# Reading a nanobody interface on a ricin B lectin domain

The surface this nanobody covers is a patchwork of strands, loops and a little helix, where nonpolar side chains lie beside charged ones. It belongs to a ricin B lectin domain-containing protein from Nonomuraea. All structures and changes in binding described here come from computation, not measurement.

Target sequence: MSKPKTCLNAISASLVFFAPLPATFAEHNHLSGPITWIQHKSTGRPVVVERSGFCTPTYPDCLKGRGILLSSFAARPSAEVFQVVDAPAPNAIQIRLILPDSPKQFCLDVAGFRTDAGAPVILWECHTGTNQQWRIEEYYKGPNEGIRRLVGVGSDKCLDVRNPSGGIFFPPPDNASIQIWHCFPDRESVWWRHNQDFTFKF

Starting nanobody: DVQLVESGGGVVQPGGSLRLSCVASGYFFNLYSMGWYRQAPGKEREKVAHIANLFAPTYADSAKGRFTISRDESKNTVYLQMNSLRPEDTAAYYCRARNSVTKVNYWGQGTLVTVSS

Here is the predicted structure of the unmutated complex.
């Protein structure tokens, strides 16, 4: 029996059984997962979906393949809202876009099942493939508490803001692409490590 | 919980225009789908227009071509621009936010639009 210890603290409690919302394991359906927006830690800029025109609810596949980007602005009202739900792999989650009119569910997806660094993260119809499954790493205590990295189950690489100029002194470009990249070690590549640091805002 | 405050109603002559505003309080503006509804005396409340993230707005047949729903995410505000108003548009107009996860609806208190000569 797998023990879900997932995103945050016990949202997917392994065995138990206790029922205070939202912690019940047996009720981790698409309606019970945490709702959040996701921000790049050093800039406060949220993760968003590429705006390339409106789709209609009768053709939701118009959304497939849209890039996942870092907004040019830290304004919260422009942030996409996601629902974090348990994924099939142990201790993994899917990140589902909240999209009220859609007959289909859409997830953050590593394009084409790629596992190489630089592969883009896109919006795609939710499925059970490992390219839509992530594990959260939360490393820090004290002033850095709550900073998280997302590691792709299929790639073993980190969610990453494409920023070839580096870190906090050289912020990512406007509408920077979100990709997977090699996870940086804690003490190395200080300039680029910030590209992989996110916070979840509830 | 979200709170909704409508404004912009008033009295206009046929052929005139009004712009309704609905200011929403809350953190997750894109969590909600937004709409304008209206209710004339003695009639059932009816949808006028609807808008949600990433999808094109939709309209009731009676509003198409005359009304435009839009939103300003930076102000947490949804608008209804009403042009070419007719006496039959006279109604209380209500903003509605629907939480896309819980499916709960939240309503404003309404703003009155009267179209008369």
């Amino acid at each position: 029996m797998s023990k879900p210890k997932t995103c945050l603290n016990a949202i997917s409690a392994s065995l138990v059984f206790f029922a205070p919302l939202p912690a019940t394991f047996a009720e981790h359906n698409h309606l019970s997962g945490p709702i959040t927006w996701i921000q790049h830690k050093s800039t406060g800029r949220p993760v968003v979906v590429e705006r390339s025109g409106f789709c209609t609810p009768t053709y939701p596949d118009c959304l497939k393949g849209r890039g996942i980007l870092l907004s040019s602005f830290a304004a919260r009202p422009s942030a996409e809202v996601f629902q974090v739900v348990d994924a099939p792999a142990p201790n993994a989650i899917q990140i589902r876009l909240i999209l009220p009119d859609s007959p289909k569910q859409f997830c953050l997806d590593v394009a084409g099942f790629r596992t190489d660094a630089g592969a883009p993260v896109i919006l795609w119809e939710c499925h059970t493939g490992t390219n839509q499954q992530w594990r959260i790493e939360e490393y820090y205590k004290g002033p850095n508490e709550g900073i998280r990295r997302l590691v792709g189950v299929g790639s073993d690489k980190c969610l990453d803001v494409r920023n070839p100029s580096g870190g906090i002194f050289f912020p990512p470009p406007d509408n920077a692409s979100i990709q997977i990249w090699h996870c940086f070690p804690d003490r190395e590549s200080v300039w680029w490590r910030h590209n992989q640091d996110f916070t979840f805002k509830f | 919980d979200v709170q909704l405050v409508e404004s912009g109603g008033g009295v206009v002559q046929p052929g005139g225009s009004l712009r309704l505003s609905c200011v929403a309080s809350g953190y997750f503006f894109n969590l909600y789908s937004m709409g304008w509804y209206r209710q004339a005396p003695g009639k059932e409340r009816e949808k006028v227009a609807h808008i949600a993230n990433l999808f094109a707005p939709t309209y009731a047949d009676s509003a198409k071509g005359r009304f435009t729903i839009s939103r300003d995410e930076s102000k947490n505000t949804v608008y209804l621009q009403m042009n070419s108003l007719r006496p039959e548009d006279t109604a209380a107009y209500y903003c509605r936010a629907r939480n896309s996860v819980t499916k709960v609806n939240y309503w404003g208190q309404g703003t009155l639009v009267t179209v008369s000569s």

Residues are numbered sequentially along each chain, not by an antibody scheme. Each round makes replacements in the nanobody and compares the result with the reference, the best design so far.

## What happens with Tyr32→Val and Phe55→Tyr?

The pair is predicted to be severely damaging. In the reference, CDR1's Tyr32 only grazes the target's Pro100, while CDR2's Phe55 rests against the target's Cys55, Thr56, Pro57, Leu63, Leu99 and Ser102. A hydroxyl may suit that largely nonpolar patch poorly, but the variant has no reliable pose, and neither replacement can be singled out.

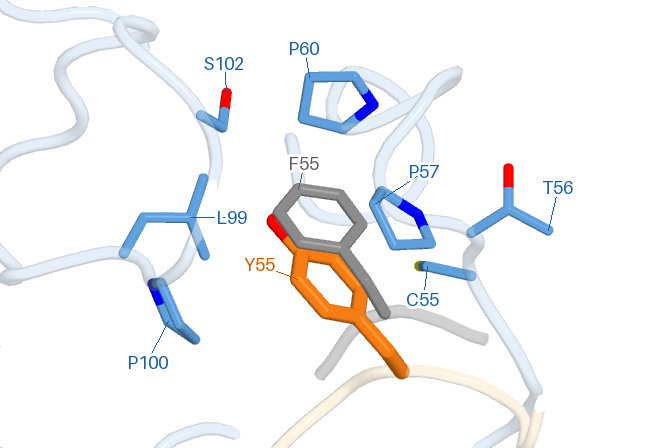
Phe55→Tyr near the target's Cys55, Pro57 and Leu99, with the old side chain gray, the new one orange and target residues blue. Here and below, any dashes link polar atoms that lie close in one sampled model; some don't hold up in repeat predictions, and the text doesn't count them.

## Does Phe29→Tyr make a difference?

This replacement is predicted to be tolerated, leaving the reference in place. The CDR1 ring goes from brushing the target's Pro77 to packing against it, while the binder's Leu31 loses touch with the target's Ile35. The two changes may offset each other.

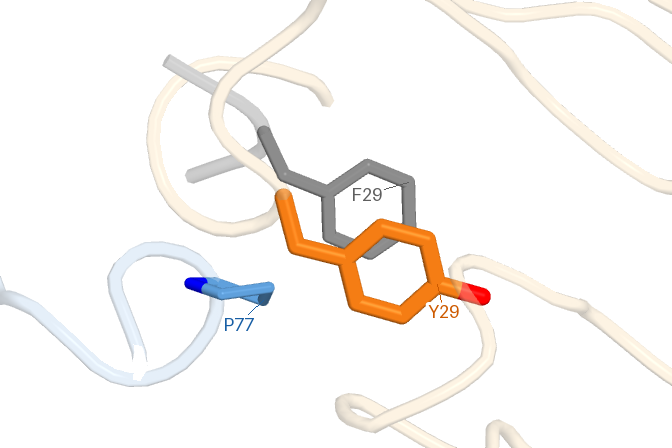
Phe29→Tyr beside the target's Pro77.

## How do Phe28→Asn and Ser100→Leu fare?

Together they are predicted to do heavy damage. CDR1's Phe28 spans the target's Ile35, Thr36, Trp37, Val81 and Phe202, whereas the small, polar Asn reaches only Trp37 and Pro77. In CDR3, Leu100 adds the target's Ile98 to serine's contact with Pro100. The binder's His50 and Leu54 also lose hydrogen bonds. Uncovering the nonpolar patch is a plausible cause, though the pairing leaves it unproven.

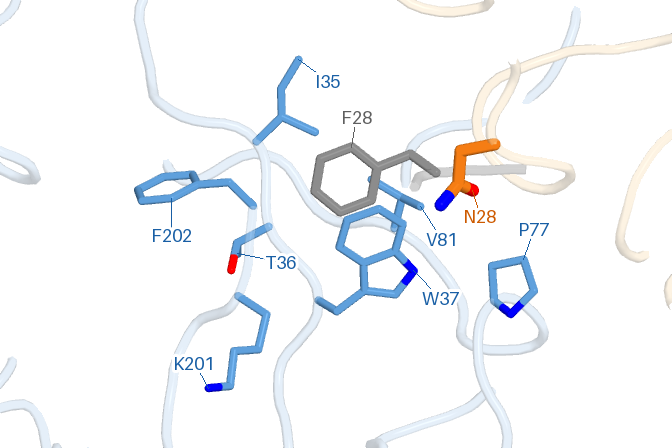
Phe28→Asn among the target's Ile35, Trp37, Pro77, Val81 and Phe202.

## What does Ser33→Phe do?

The predicted effect is neutral, so the reference stands. CDR1's Ser33 scarcely reaches the target's Pro100 and Asp101, and the ring packs against both. However, the binder's His50 loses its hydrogen bond to Asp101, perhaps cancelling the gain.

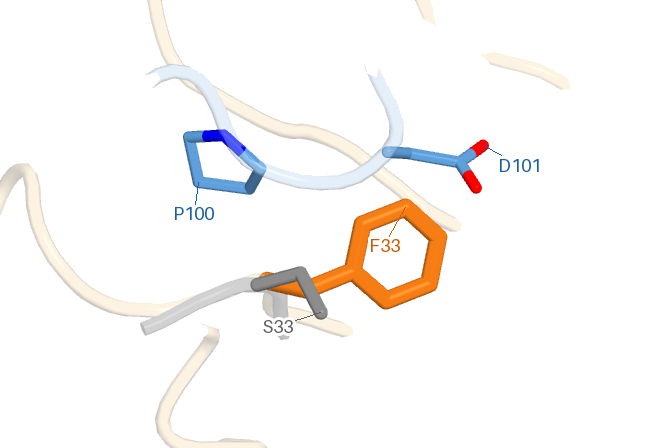
Ser33→Phe next to the target's Pro100 and Asp101.

## What about Phe55→Lys with Ser100→Thr?

This combination is predicted to be damaging. Of the ring's partners on the target, Lys55 keeps only Leu99, and it forms hydrogen bonds to the backbone of Pro100 and Asp101. Thr100 retains the target's Pro100 and adds Ile98. The new contacts may not repay the lost nonpolar packing.

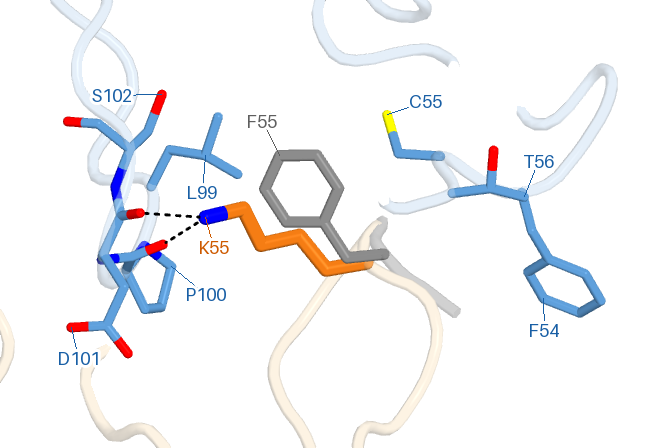
Phe55→Lys near the target's Cys55, Leu99, Pro100 and Asp101.

## Where do Leu54→Lys and Phe55→Ile lead?

The prediction is severe damage, with no dependable pose. In the reference, CDR2's Leu54 nestles against the target's Val49, Arg51, Leu63 and Leu99, and its backbone bonds to Cys55. Lysine would bring a positive charge into nonpolar surroundings beside an arginine. That could be costly, but so could exchanging the neighboring ring for a branched isoleucine.

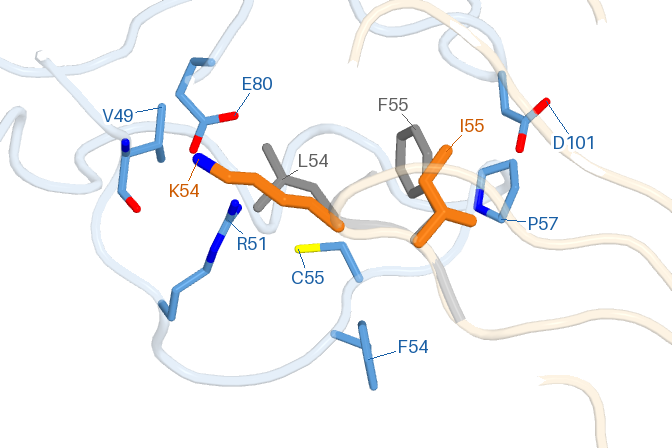
Leu54→Lys and Phe55→Ile, laid onto the earlier design's pose, near the target's Val49, Arg51, Cys55 and Pro57.

## What is the effect of Ala52→Gly?

It is predicted to be damaging. CDR2's Ala52 packs against the target's Pro100, while glycine instead makes a backbone hydrogen bond to Asp101. Framework Glu73 gains a bond to the target's Ser78, but the binder's Phe28 loses Val81, Leu31 loses Ile35, and Leu54 loses its backbone bond to Cys55. Such scattered changes suggest that the nanobody sits a little differently.

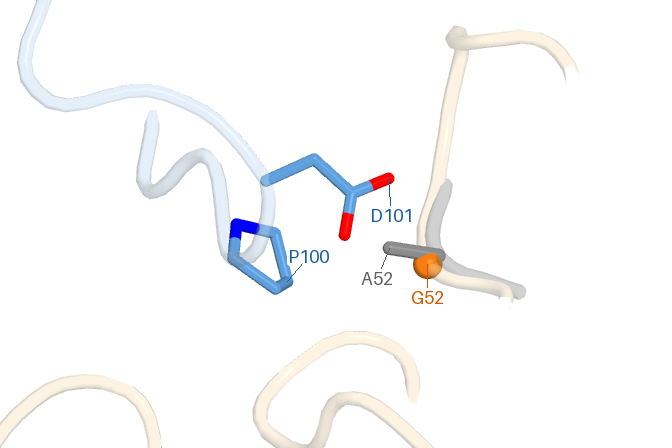
Ala52→Gly beside the target's Pro100 and Asp101.

## How does Phe28→Trp compare?

Tryptophan is predicted to be tolerated, and the reference is unchanged. It covers the same target residues as phenylalanine: Ile35, Thr36, Trp37, Val81 and Phe202. The patch seems to accept either aromatic ring without rewarding extra size.

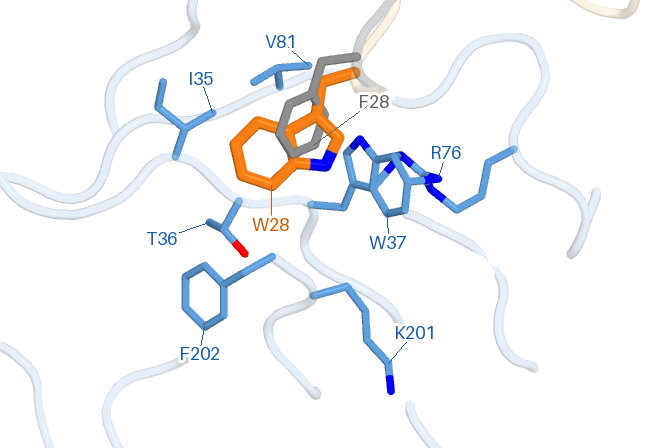
Phe28→Trp, with the old binder laid onto the new pose, near the target's Ile35, Trp37, Val81 and Phe202.

## What follows from Phe28→Ala and Phe55→His?

Heavy damage is predicted. Ala28 touches only the target's Trp37. The more polar His55 keeps the target's Cys55, Leu99 and Ser102 but gives up Thr56, Pro57 and Leu63. Both nonpolar patches lose coverage at once, which probably explains the result without showing which matters more.

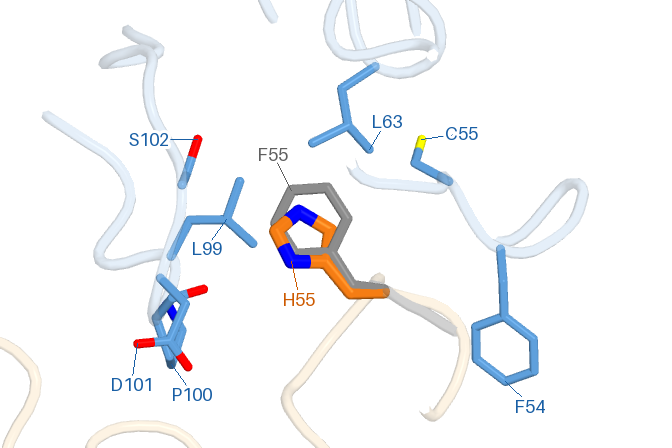
Phe55→His near the target's Cys55, Leu63, Leu99 and Ser102.

## What comes of Leu31→Ile and Ala52→Asp?

These replacements are predicted to be strongly damaging, and no trustworthy pose emerges. In the reference, CDR1's Leu31 contacts the target's Ile35 and Val81, and Ala52 contacts Pro100. Aspartate might be repelled by the target's nearby Asp101, or isoleucine's different branching might fit badly.

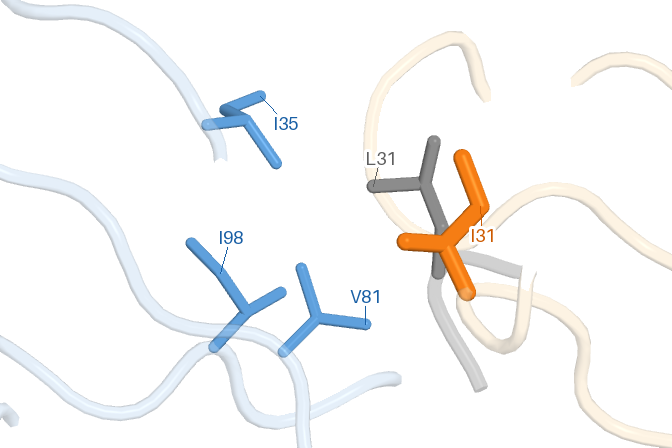
Leu31→Ile near the target's Ile35, Val81 and Ile98.

## How do Ala52→Tyr and Leu54→Met turn out?

The predicted damage is large, again without a credible pose. Tyrosine needs far more room than alanine occupies against the target's Pro100, and methionine reshapes the side chain that meets Val49, Arg51, Leu63 and Leu99. Crowding at position 52 is one possible explanation, but neither replacement is tested alone.

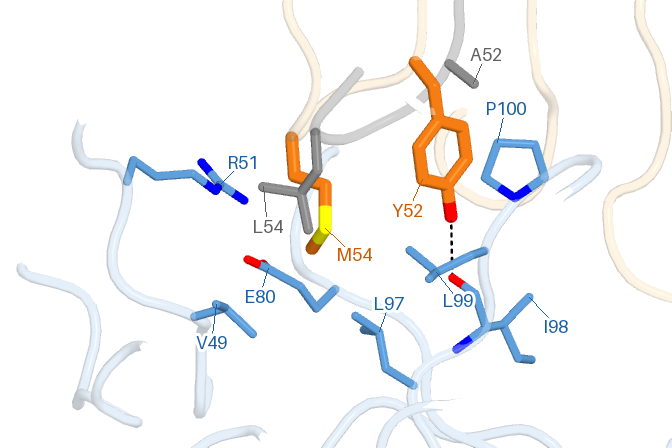
Ala52→Tyr and Leu54→Met near the target's Val49, Arg51, Leu99 and Pro100.

## Does Phe55→Met change anything?

Methionine is predicted to be tolerated, and the reference holds. It keeps the target's Cys55 and Leu99 while giving up Thr56, Pro57, Leu63 and Ser102. An aromatic ring thus appears dispensable here, and a flexible nonpolar chain reaching Cys55 and Leu99 may suffice.

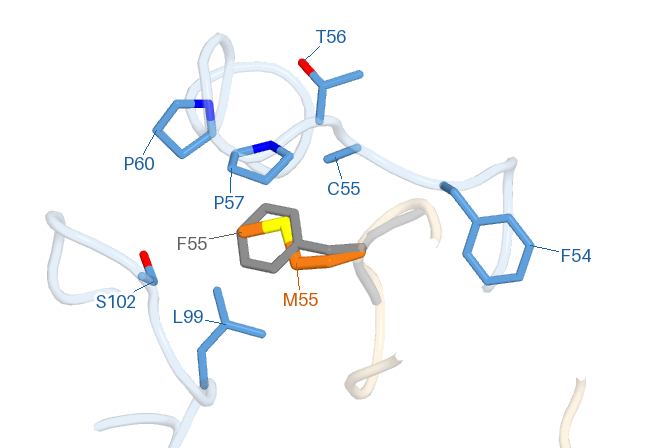
Phe55→Met near the target's Cys55, Pro57 and Leu99.

## What do Asn53→Thr and Ala56→Pro bring?

This CDR2 pair is predicted to be damaging. Asn53 forms hydrogen bonds with the target's Arg51 and Glu80, which threonine merely skims. Ala56 bonds backbone to backbone with the target's Cys55, whereas proline, lacking an amide hydrogen, only packs there. The binder's Leu54 also loses its bond to Cys55. Losing this polar network probably accounts for the cost.

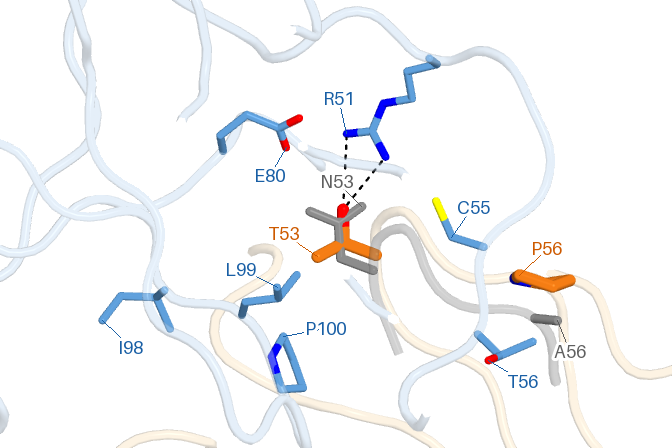
Asn53→Thr and Ala56→Pro near the target's Arg51, Cys55 and Glu80.

## What happens with His50→Asn?

The replacement is predicted to be advantageous, and this design becomes the reference. Both side chains at this CDR2 position hydrogen bond to the target's Asp101, so the contacts do not explain the gain. The smaller amide may simply meet the carboxylate more comfortably.

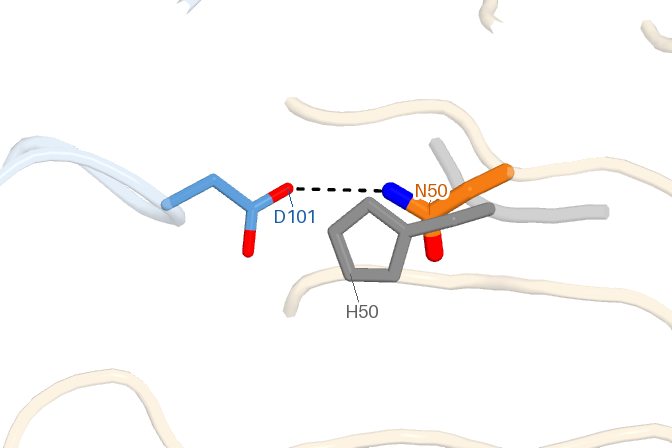
His50→Asn beside the target's Asp101.

## Does Val101→Ile matter?

Little change is predicted, so the Asn50 reference keeps its valine. Either CDR3 side chain packs against the target's Ile98, and the added carbon finds no new partner.

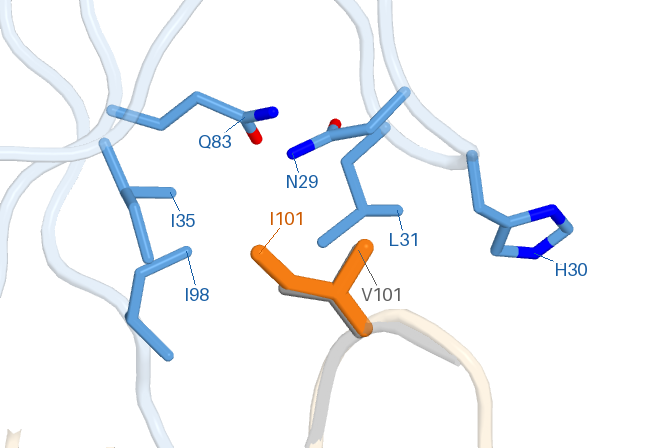
Val101→Ile near the target's Ile35 and Ile98.

## How do Ala52→Gly and Phe55→Leu fare together?

They are predicted to be advantageous, and both join Asn50 in the new reference. Gly52 again trades packing on the target's Pro100 for a backbone bond to Asp101. Leu55 keeps the target's Cys55, Pro57 and Leu99 and adds Asp101, while releasing Thr56, Pro60, Leu63 and Ser102. The binder's Asn53 now packs against Pro100, and its Val101 leaves Ile98.

Glycine alone was predicted to be damaging in the starting design, so its effect may depend on Asn50 or Leu55. Alternatively, leucine may supply the whole gain.

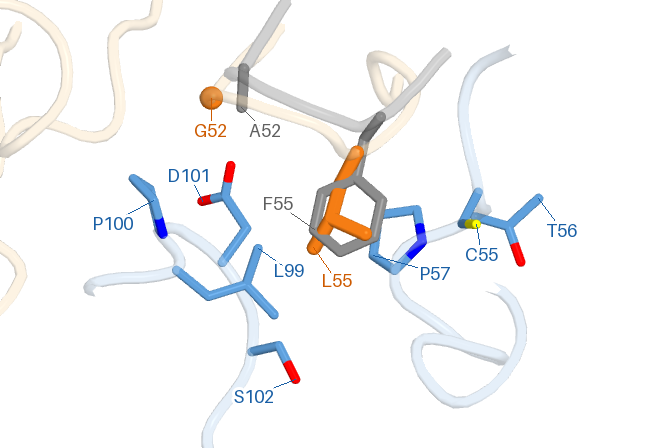
Ala52→Gly and Phe55→Leu near the target's Cys55, Pro57, Leu99, Pro100 and Asp101.

## The resulting design

The best design carries His50→Asn, Ala52→Gly and Phe55→Leu, all in CDR2. It is predicted to bind far better than the start, with a confidently modelled interface.

Final nanobody: DVQLVESGGGVVQPGGSLRLSCVASGYFFNLYSMGWYRQAPGKEREKVANIGNLLAPTYADSAKGRFTISRDESKNTVYLQMNSLRPEDTAAYYCRARNSVTKVNYWGQGTLVTVSS

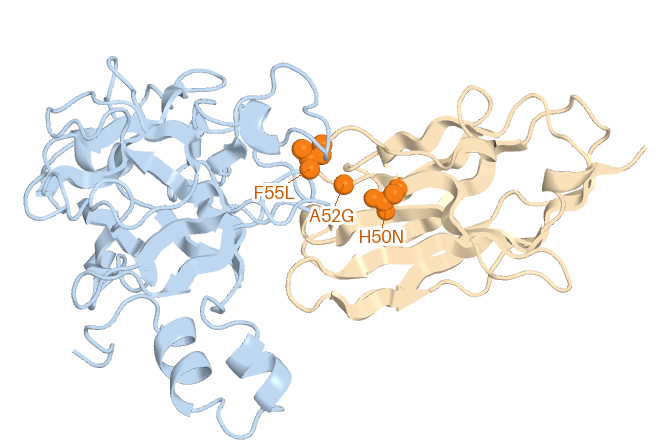
The whole final complex, with the target pale blue, the binder pale orange and side chains that differ from the start as orange spheres.

## What this target wants from a binder

The predictions favor nonpolar cover on two patches. At binder position 28, Phe or Trp spans the target's Ile35, Trp37, Val81 and Phe202, with Leu31 alongside. In CDR2, Leu54 sits against the target's Val49, Leu63 and Leu99, while position 55 reaches Cys55 and Leu99 with Phe, Met or, in the best design, Leu.

They also favor compact hydrogen-bonding partners. The binder's Ser33, Asn50 and Gly52 backbone meet the target's Asp101, Asn53 engages Arg51 and Glu80, and the Ala56 backbone pairs with Cys55. Extra bulk at binder positions 29, 33 and 101 brings no predicted gain.

The predictions disfavor Gly52 on its own. They also argue against small side chains at 28, bulk or negative charge at 52, replacing Leu54, polar groups or isoleucine at 55, and Thr53 with Pro56. These latter warnings all come from paired replacements, so each individual residue's share remains uncertain.